Side-chain swaps in a minibinder against ribose 5-phosphate isomerase B

The binder covers a surface of ribose 5-phosphate isomerase B from Eubacteriales that takes in a strand, the end of a helix with its adjoining loop, and a helix near the C-terminus.

Target sequence: MIAIGADHGGYKLKEEIKKYFEENNIDYEDYGTYSEERTDYPIYAKKVAEAMVTGNADKGILICRSGYGMTVVANKFKGVRAASVTSVAYAKSAKADDDINLLTLSGDNTTIKEAIEMINAWLETEFKGGRYKERLDMLEKIENENMK

Starting binder, 94 residues: HKYSPKDFRYYVSKILKIVRKLSREEREEFKARAREIRKEVAKKHLGENGDKYLRHNPEEDDDEVDENGFTRQQRRRFYYELFKAAYEWLLEQQ

The two are predicted to dock like this:
Amino acid sequence: MIAIGADHGGYKLKEEIKKYFEENNIDYEDYGTYSEERTDYPIYAKKVAEAMVTGNADKGILICRSGYGMTVVANKFKGVRAASVTSVAYAKSAKADDDINLLTLSGDNTTIKEAIEMINAWLETEFKGGRYKERLDMLEKIENENMK
Amino acid sequence: HKYSPKDFRYYVSKILKIVRKLSREEREEFKARAREIRKEVAKKHLGENGDKYLRHNPEEDDDEVDENGFTRQQRRRFYYELFKAAYEWLLEQQ
């Protein structure tokens, strides 16, 4: 289950991604926004992150103008690992090296074709484990020390 | 009873307070159980495979009946029962 969300700047790309998911039988749940009406990205970043933390979703996708604000908000949640990606190579390494579970995209600078390629690369790539898992264990300690 | 987002948000808040204190292993165990709870609750309240046909979070869902024939109240009841069951499971683990 993929939770997807966007502000007004990501709305159109979100709707195109949803159509792709429907055509390819990829399970998703849409946390808004539901129109091009101006809105605030933290609302949707919070909803998607909460869906992941509560177990309602395994992975998240967030889209706004640049993707950066969404990434900042999502990373305030323990166990959420969000990254902004701009290429297939970065989408692969985000998953392989850091087990990124929430992908953020720029609605301004990402075509639907690019988004689909990056999302598929992210979904298909396997986390390396081993040494990289040890680093996630260190991340967990940082979370426990700094998040109440 | 008419379900609103307020009804399930109560349990979301309770879940978040517990989950933030869990170890990574405990969070992964909860997520695995939560996936099963979702299937169980969806089957009970939405029918076979109903969870695969939900596309909107009910907090911002204006459609009275969605494209799959689920009413707003069915979708809201589903999320209420889902988060209530997930919270109750978490309490049993304390």
């Amino acid at each position: 289950m993929i939770a997807i969300g966007a502000d007004h700047g990501g709305y159109k790309l979100k709707e195109e991604i949803k159509k792709y998911f429907e055509e390819n039988n990829i399970d998703y749940e849409d946390y808004g926004t539901y129109s091009e009406e101006r809105t605030d990205y933290p609302i949707y970043a919070k909803k998607v992150a909460e869906a992941m933390v509560t177990g309602n979703a395994d992975k998240g996708i967030l889209i706004c103008r640049s993707g950066y604000g969404m990434t900042v908000v999502a990373n305030k949640f323990k166990g959420v690992r969000a990254a902004s990606v701009t290429s297939v190579a970065y989408a692969k390494s985000a998953k392989a090296d850091d087990d990124i579970n929430l992908l953020t995209l720029s609605g301004d600078n990402t075509t639907i074709k690019e988004a689909i390629e990056m999302i598929n690369a992210w979904l298909e790539t396997e986390f390396k484990g081993g040494r990289y898992k040890e680093r996630l264990d260190m991340l967990e300690k940082i979370e426990n020390e700094n998040m109440k | 009873h008419k379900y609103s987002p307020k009804d399930f948000r109560y349990y979301v808040s309770k879940i978040l307070k517990i989950v933030r204190k869990l170890s990574r292993e405990e969070r992964e165990e909860f997520k695995a159980r939560a996936r099963e709870i979702r299937k169980e609750v969806a089957k009970k309240h939405l029918g076979e495979n109903g969870d695969k046909y939900l596309r909107h979070n009910p907090e911002e869902d204006d459609d009275e009946v969605d494209e799959n024939g689920f009413t707003r109240q069915q979708r809201r009841r589903f999320y209420y029962e889902l988060f209530k069951a997930a919270y109750e499971w978490l309490l049993e683990q304390q």

Every structure here is predicted, and every binding outcome is computed from those structures rather than measured. Each trial alters the parent sequence, meaning the best design so far. Residues belong to the binder unless marked as the target's.

1. Is R27K predicted to enhance affinity, reduce it or leave it alone? Reduce it, sharply. R27 in helix 2 forms a salt bridge with target E143, and with lysine there the binder cannot be placed reliably. Since the charge is preserved, arginine's longer reach or broader hydrogen-bonding group probably matters.

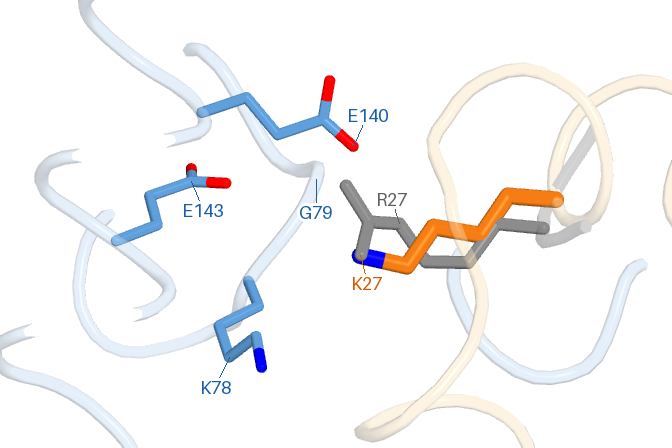
R27K near target K78, G79, E140 and E143, with the old side chain gray, the new one orange and target residues blue. The close-ups each come from a single predicted structure, whose polar contacts are dashed; the text goes by what most predictions agree on, which may be fewer bonds.

2. How does S23F alter the modelled interaction? It greatly diminishes it. S23, in the loop before helix 2, only grazes target E140, and the variant finds no convincing binding position. A bulky ring may fit this turn poorly, but so faint a contact explains little.

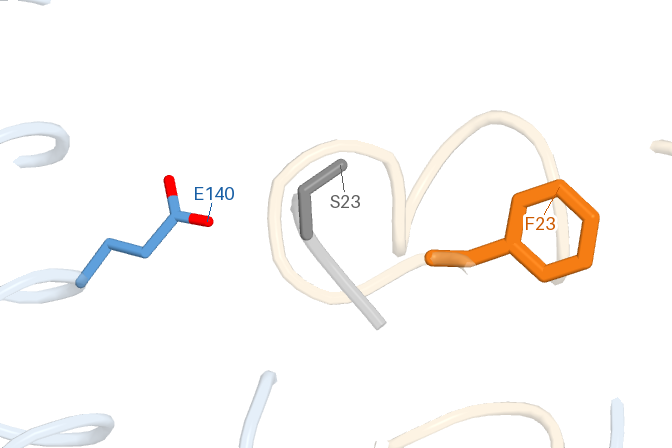
S23F beside target E140, overlaid on the parent's pose.

3. Is binding predicted to be tighter or looser after R35Y and Y79R? Much looser. R35 in helix 2 pairs with target D58, while Y79 in helix 3 rests against target E29 and hydrogen-bonds to it. The variant has no dependable docking arrangement, and either swap could be responsible.

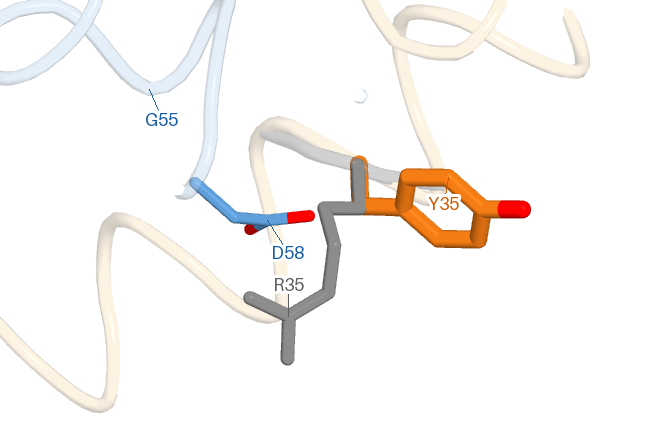
R35Y near target G55 and D58, overlaid on the parent's pose.

4. Do R24Q and R38M make this a better binder? No, a far worse one in the prediction. Both arginines lie in helix 2: R24 forms salt bridges with target D137 and E140, and R38 with target E29. Neutral replacements cannot form those charge pairs, which may explain why no clear complex emerges.

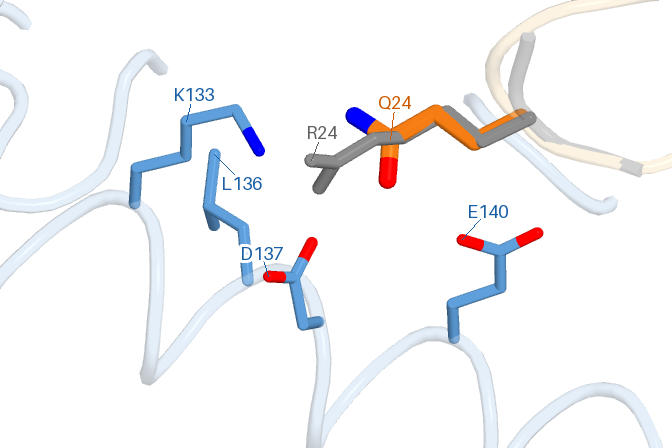
R24Q among target K133, L136, D137 and E140, overlaid on the parent's pose.

5. Which word fits the expected binding with L16K and R38N, stronger or weaker? Weaker, by a wide margin. L16 in helix 1 lies against target E50, V53 and T54, and R38 engages target E29 and N56. The variant's placement is uncertain. Burying a lysine and removing a salt bridge are both plausible costs.

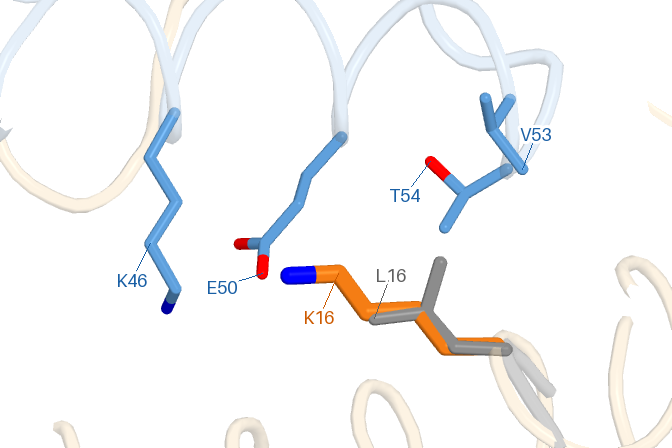
L16K near target K46, E50, V53 and T54, overlaid on the parent's pose.

6. Do R76L and L82Y count as enhancing, reducing or neutral for predicted affinity? Strongly enhancing, and both helix 3 swaps enter the parent sequence. Position 76 has no consistent target contact before or after. L82 only brushes target N56, whereas Y82 packs against it and hydrogen-bonds to the backbone of target T54 and G55. Elsewhere, R9 gains a salt bridge with target E50. The tyrosine offers the visible explanation, but R76L could contribute indirectly.

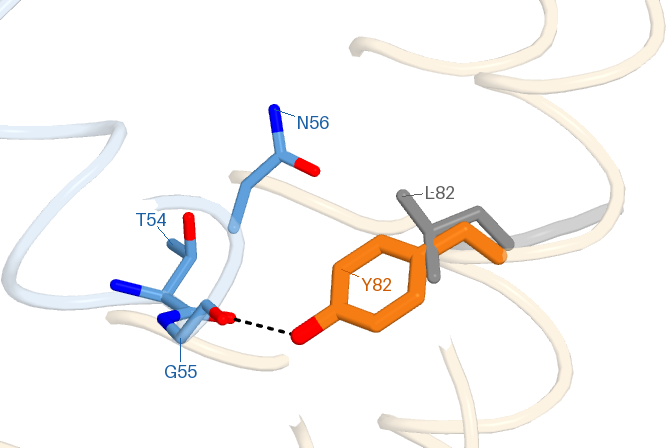
L82Y beside target T54, G55 and N56.

7. What do F30E and R55K do to the computed interaction? They diminish it. F30 in helix 2 leans on target T54, which glutamate scarcely reaches. In the long loop after that helix, K55 keeps the backbone pairing with target D30 but loses arginine's hydrogen bond to the backbone of target Y28. The bridge from R27 to target E143 also disappears, so several losses may add up.

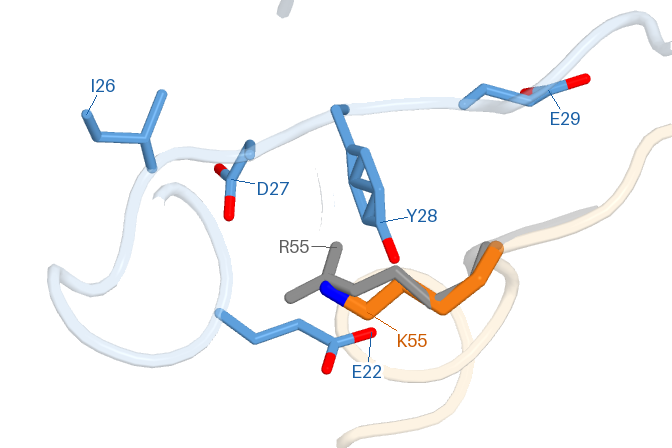
R55K near target E22, I26, D27, Y28 and E29.

8. Tighter or looser predicted binding after H56D? Far looser. H56, in the same loop, sits against target Y34, and the aspartate variant has no trustworthy bound position. The added negative charge may be repelled by nearby target E29 and D30.

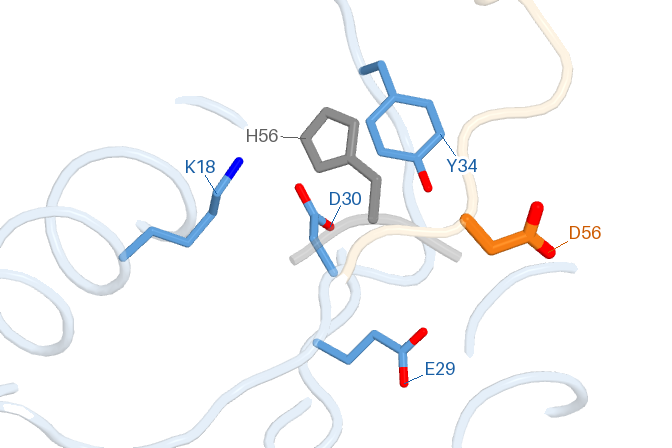
H56D near target K18, E29, D30 and Y34, overlaid on the parent's pose.

9. Are R35E and Y79A expected to improve the binder? No, they make it much worse, leaving its docking unresolved. Glutamate puts a like charge where R35 pairs with target D58. Alanine removes the phenol group through which Y79 hydrogen-bonds to target E29, Y31 and N56. As in trial 3, the two effects cannot be separated.

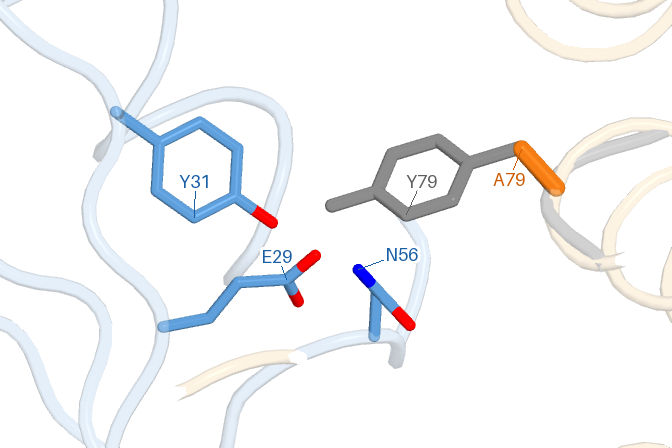
Y79A near target E29, Y31 and N56, overlaid on the parent's pose.

10. Is modelled binding stronger or weaker with K2H and Y82F? Neither; it is about equal, and the parent sequence stays. Position 2 makes no lasting target contact either way. F82 gives up tyrosine's hydrogen bonds but packs against target G55 and N56, suggesting that the ring matters more here than the hydroxyl.

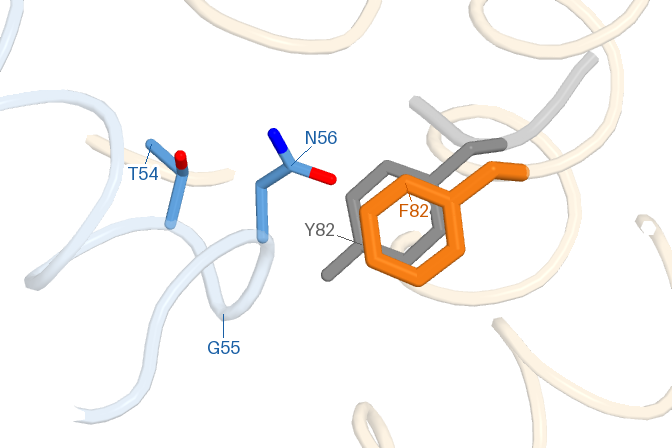
Y82F beside target T54, G55 and N56.

11. Do R27Y and N57V raise, lower or preserve computed affinity? They lower it. Y27 trades the salt bridge with target E143 for hydrogen bonds to the backbone of target M52 and V53. In the long loop, V57 touches target E29 and Y31 but lacks the backbone hydrogen bonds that N57 makes to target D30 and Y34. The new contacts apparently do not repay the losses.

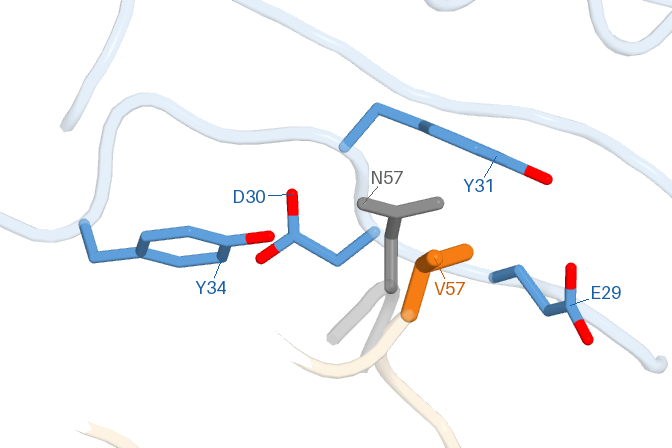
N57V near target E29, D30, Y31 and Y34.

12. How does R24I change the predicted interaction? It is greatly diminished. Isoleucine retains packing and a backbone hydrogen bond with target E140, but the salt bridges to target D137 and E140 vanish, along with the contacts to target L136. R27 also switches from target E143 to E140. This lone swap suggests that a hydrophobic side chain cannot stand in for arginine on this acidic patch.

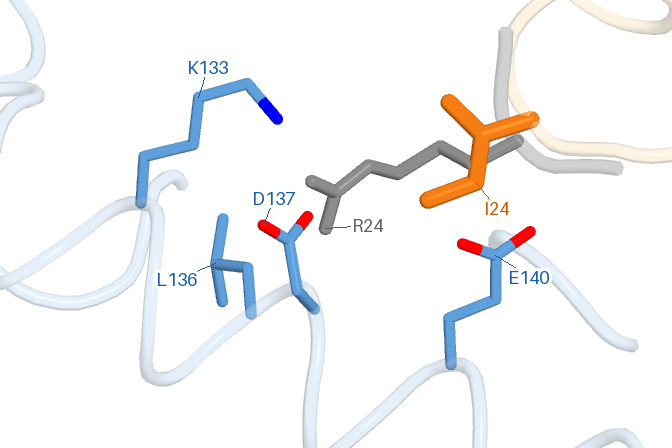
R24I among target K133, L136, D137 and E140.

13. Should binding be tighter or looser after L16A? Much looser, by the prediction. Leucine covers target E50, V53 and T54, while the alanine variant yields no well-defined complex. Because no charge is introduced, lost hydrophobic packing is the likely cause, and it may contribute in trial 5 too.

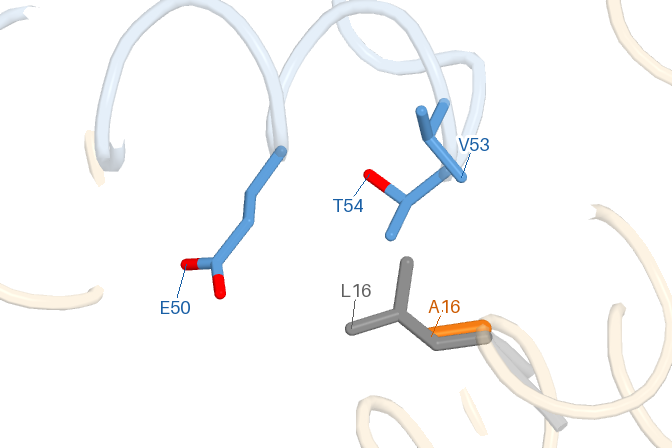
L16A near target E50, V53 and T54, overlaid on the parent's pose.

14. Does F83Y make a better predicted binder? Yes, it does, and it joins the parent sequence. Either ring in helix 3 rests on target T54 and N56, and the added hydroxyl shows no hydrogen bond to the target. Nearby, F30 gains contact with target G55 and Y82 bonds to the backbone of target N56, although L16 and V19 lose touch with target V53. The benefit may therefore come from a small shift in seating.

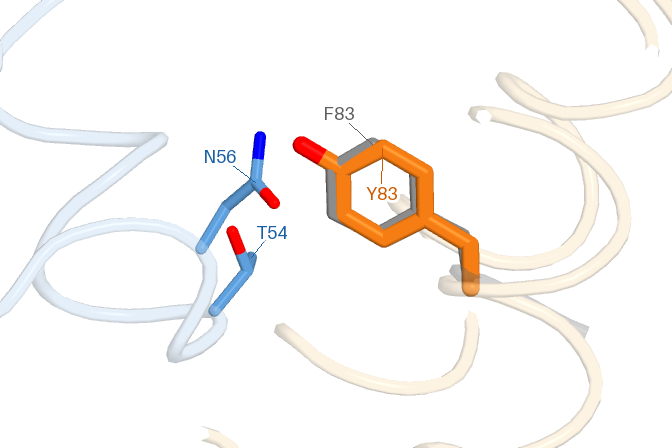
F83Y beside target T54 and N56.

15. Stronger or weaker computed binding with R9L and S23K? Weaker. Leucine at position 9 in helix 1 loses the salt bridge to target E50 and makes no regular contact in its place. K23, like serine, only skims target E140, but neighbouring R24 loses its hold on target L136. Either swap could contribute.

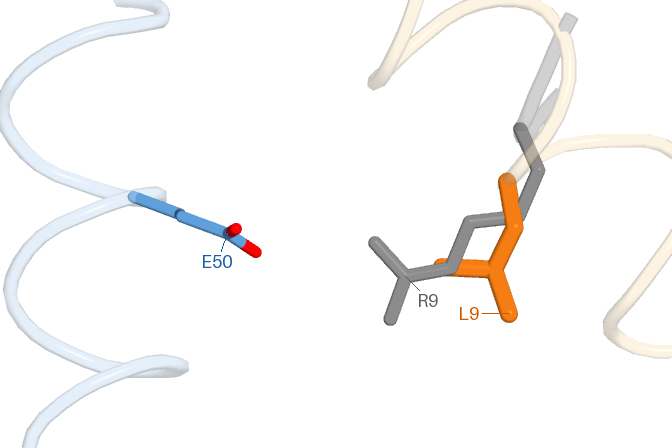
R9L near target E50.

16. Is R9H enhancing, reducing or neutral for predicted affinity? Reducing. Histidine is shorter and mostly uncharged, and it keeps neither the salt bridge to target E50 nor any other stable target contact. With nothing else swapped, this supports a role for that charge pair and agrees with trial 15.

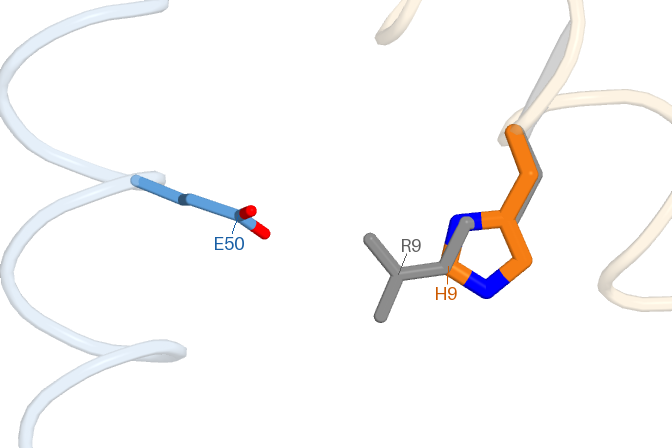
R9H near target E50.

The best design overall comes from trial 14. It carries R76L, L82Y and F83Y, has a confidently modelled interface, and is predicted to bind far better than the start.

Final sequence: HKYSPKDFRYYVSKILKIVRKLSREEREEFKARAREIRKEVAKKHLGENGDKYLRHNPEEDDDEVDENGFTRQQRLRFYYEYYKAAYEWLLEQQ

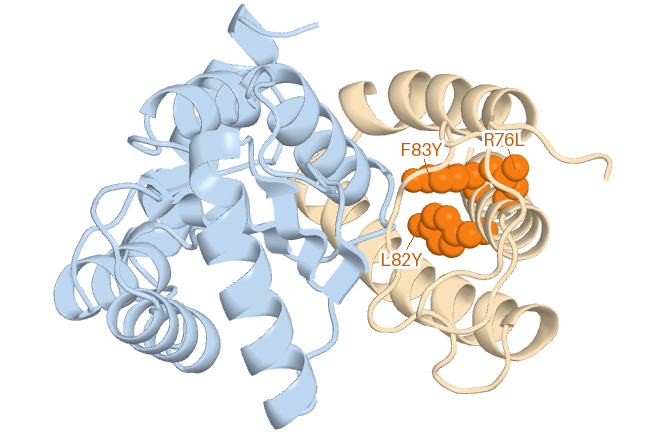
The whole final complex, with the target pale blue, the binder pale orange and the side chains from R76L, L82Y and F83Y as orange spheres.

Against this target, the predictions favor arginines facing the acidic residues. Single swaps support R9 at target E50, R24 at target D137 and E140, and R27 at target E143, where even lysine falls short. R35 at target D58, and R38 and Y79 at target E29, also look worth keeping, though that evidence comes only from paired swaps.

Around target T54 to N56, the predictions favor substantial hydrophobic and aromatic side chains: leucine at 16, probably phenylalanine at 30, tyrosine or phenylalanine at 82 (tested only alongside L76), and tyrosine at 83. The long loop appears best kept in backbone contact with target D30, although its partner there is N57 at the start and L54 in the final model. The changes to avoid are removing the bridging arginines, shrinking L16, placing phenylalanine at 23, and adding negative charge beside the target's acidic strand, as H56D does.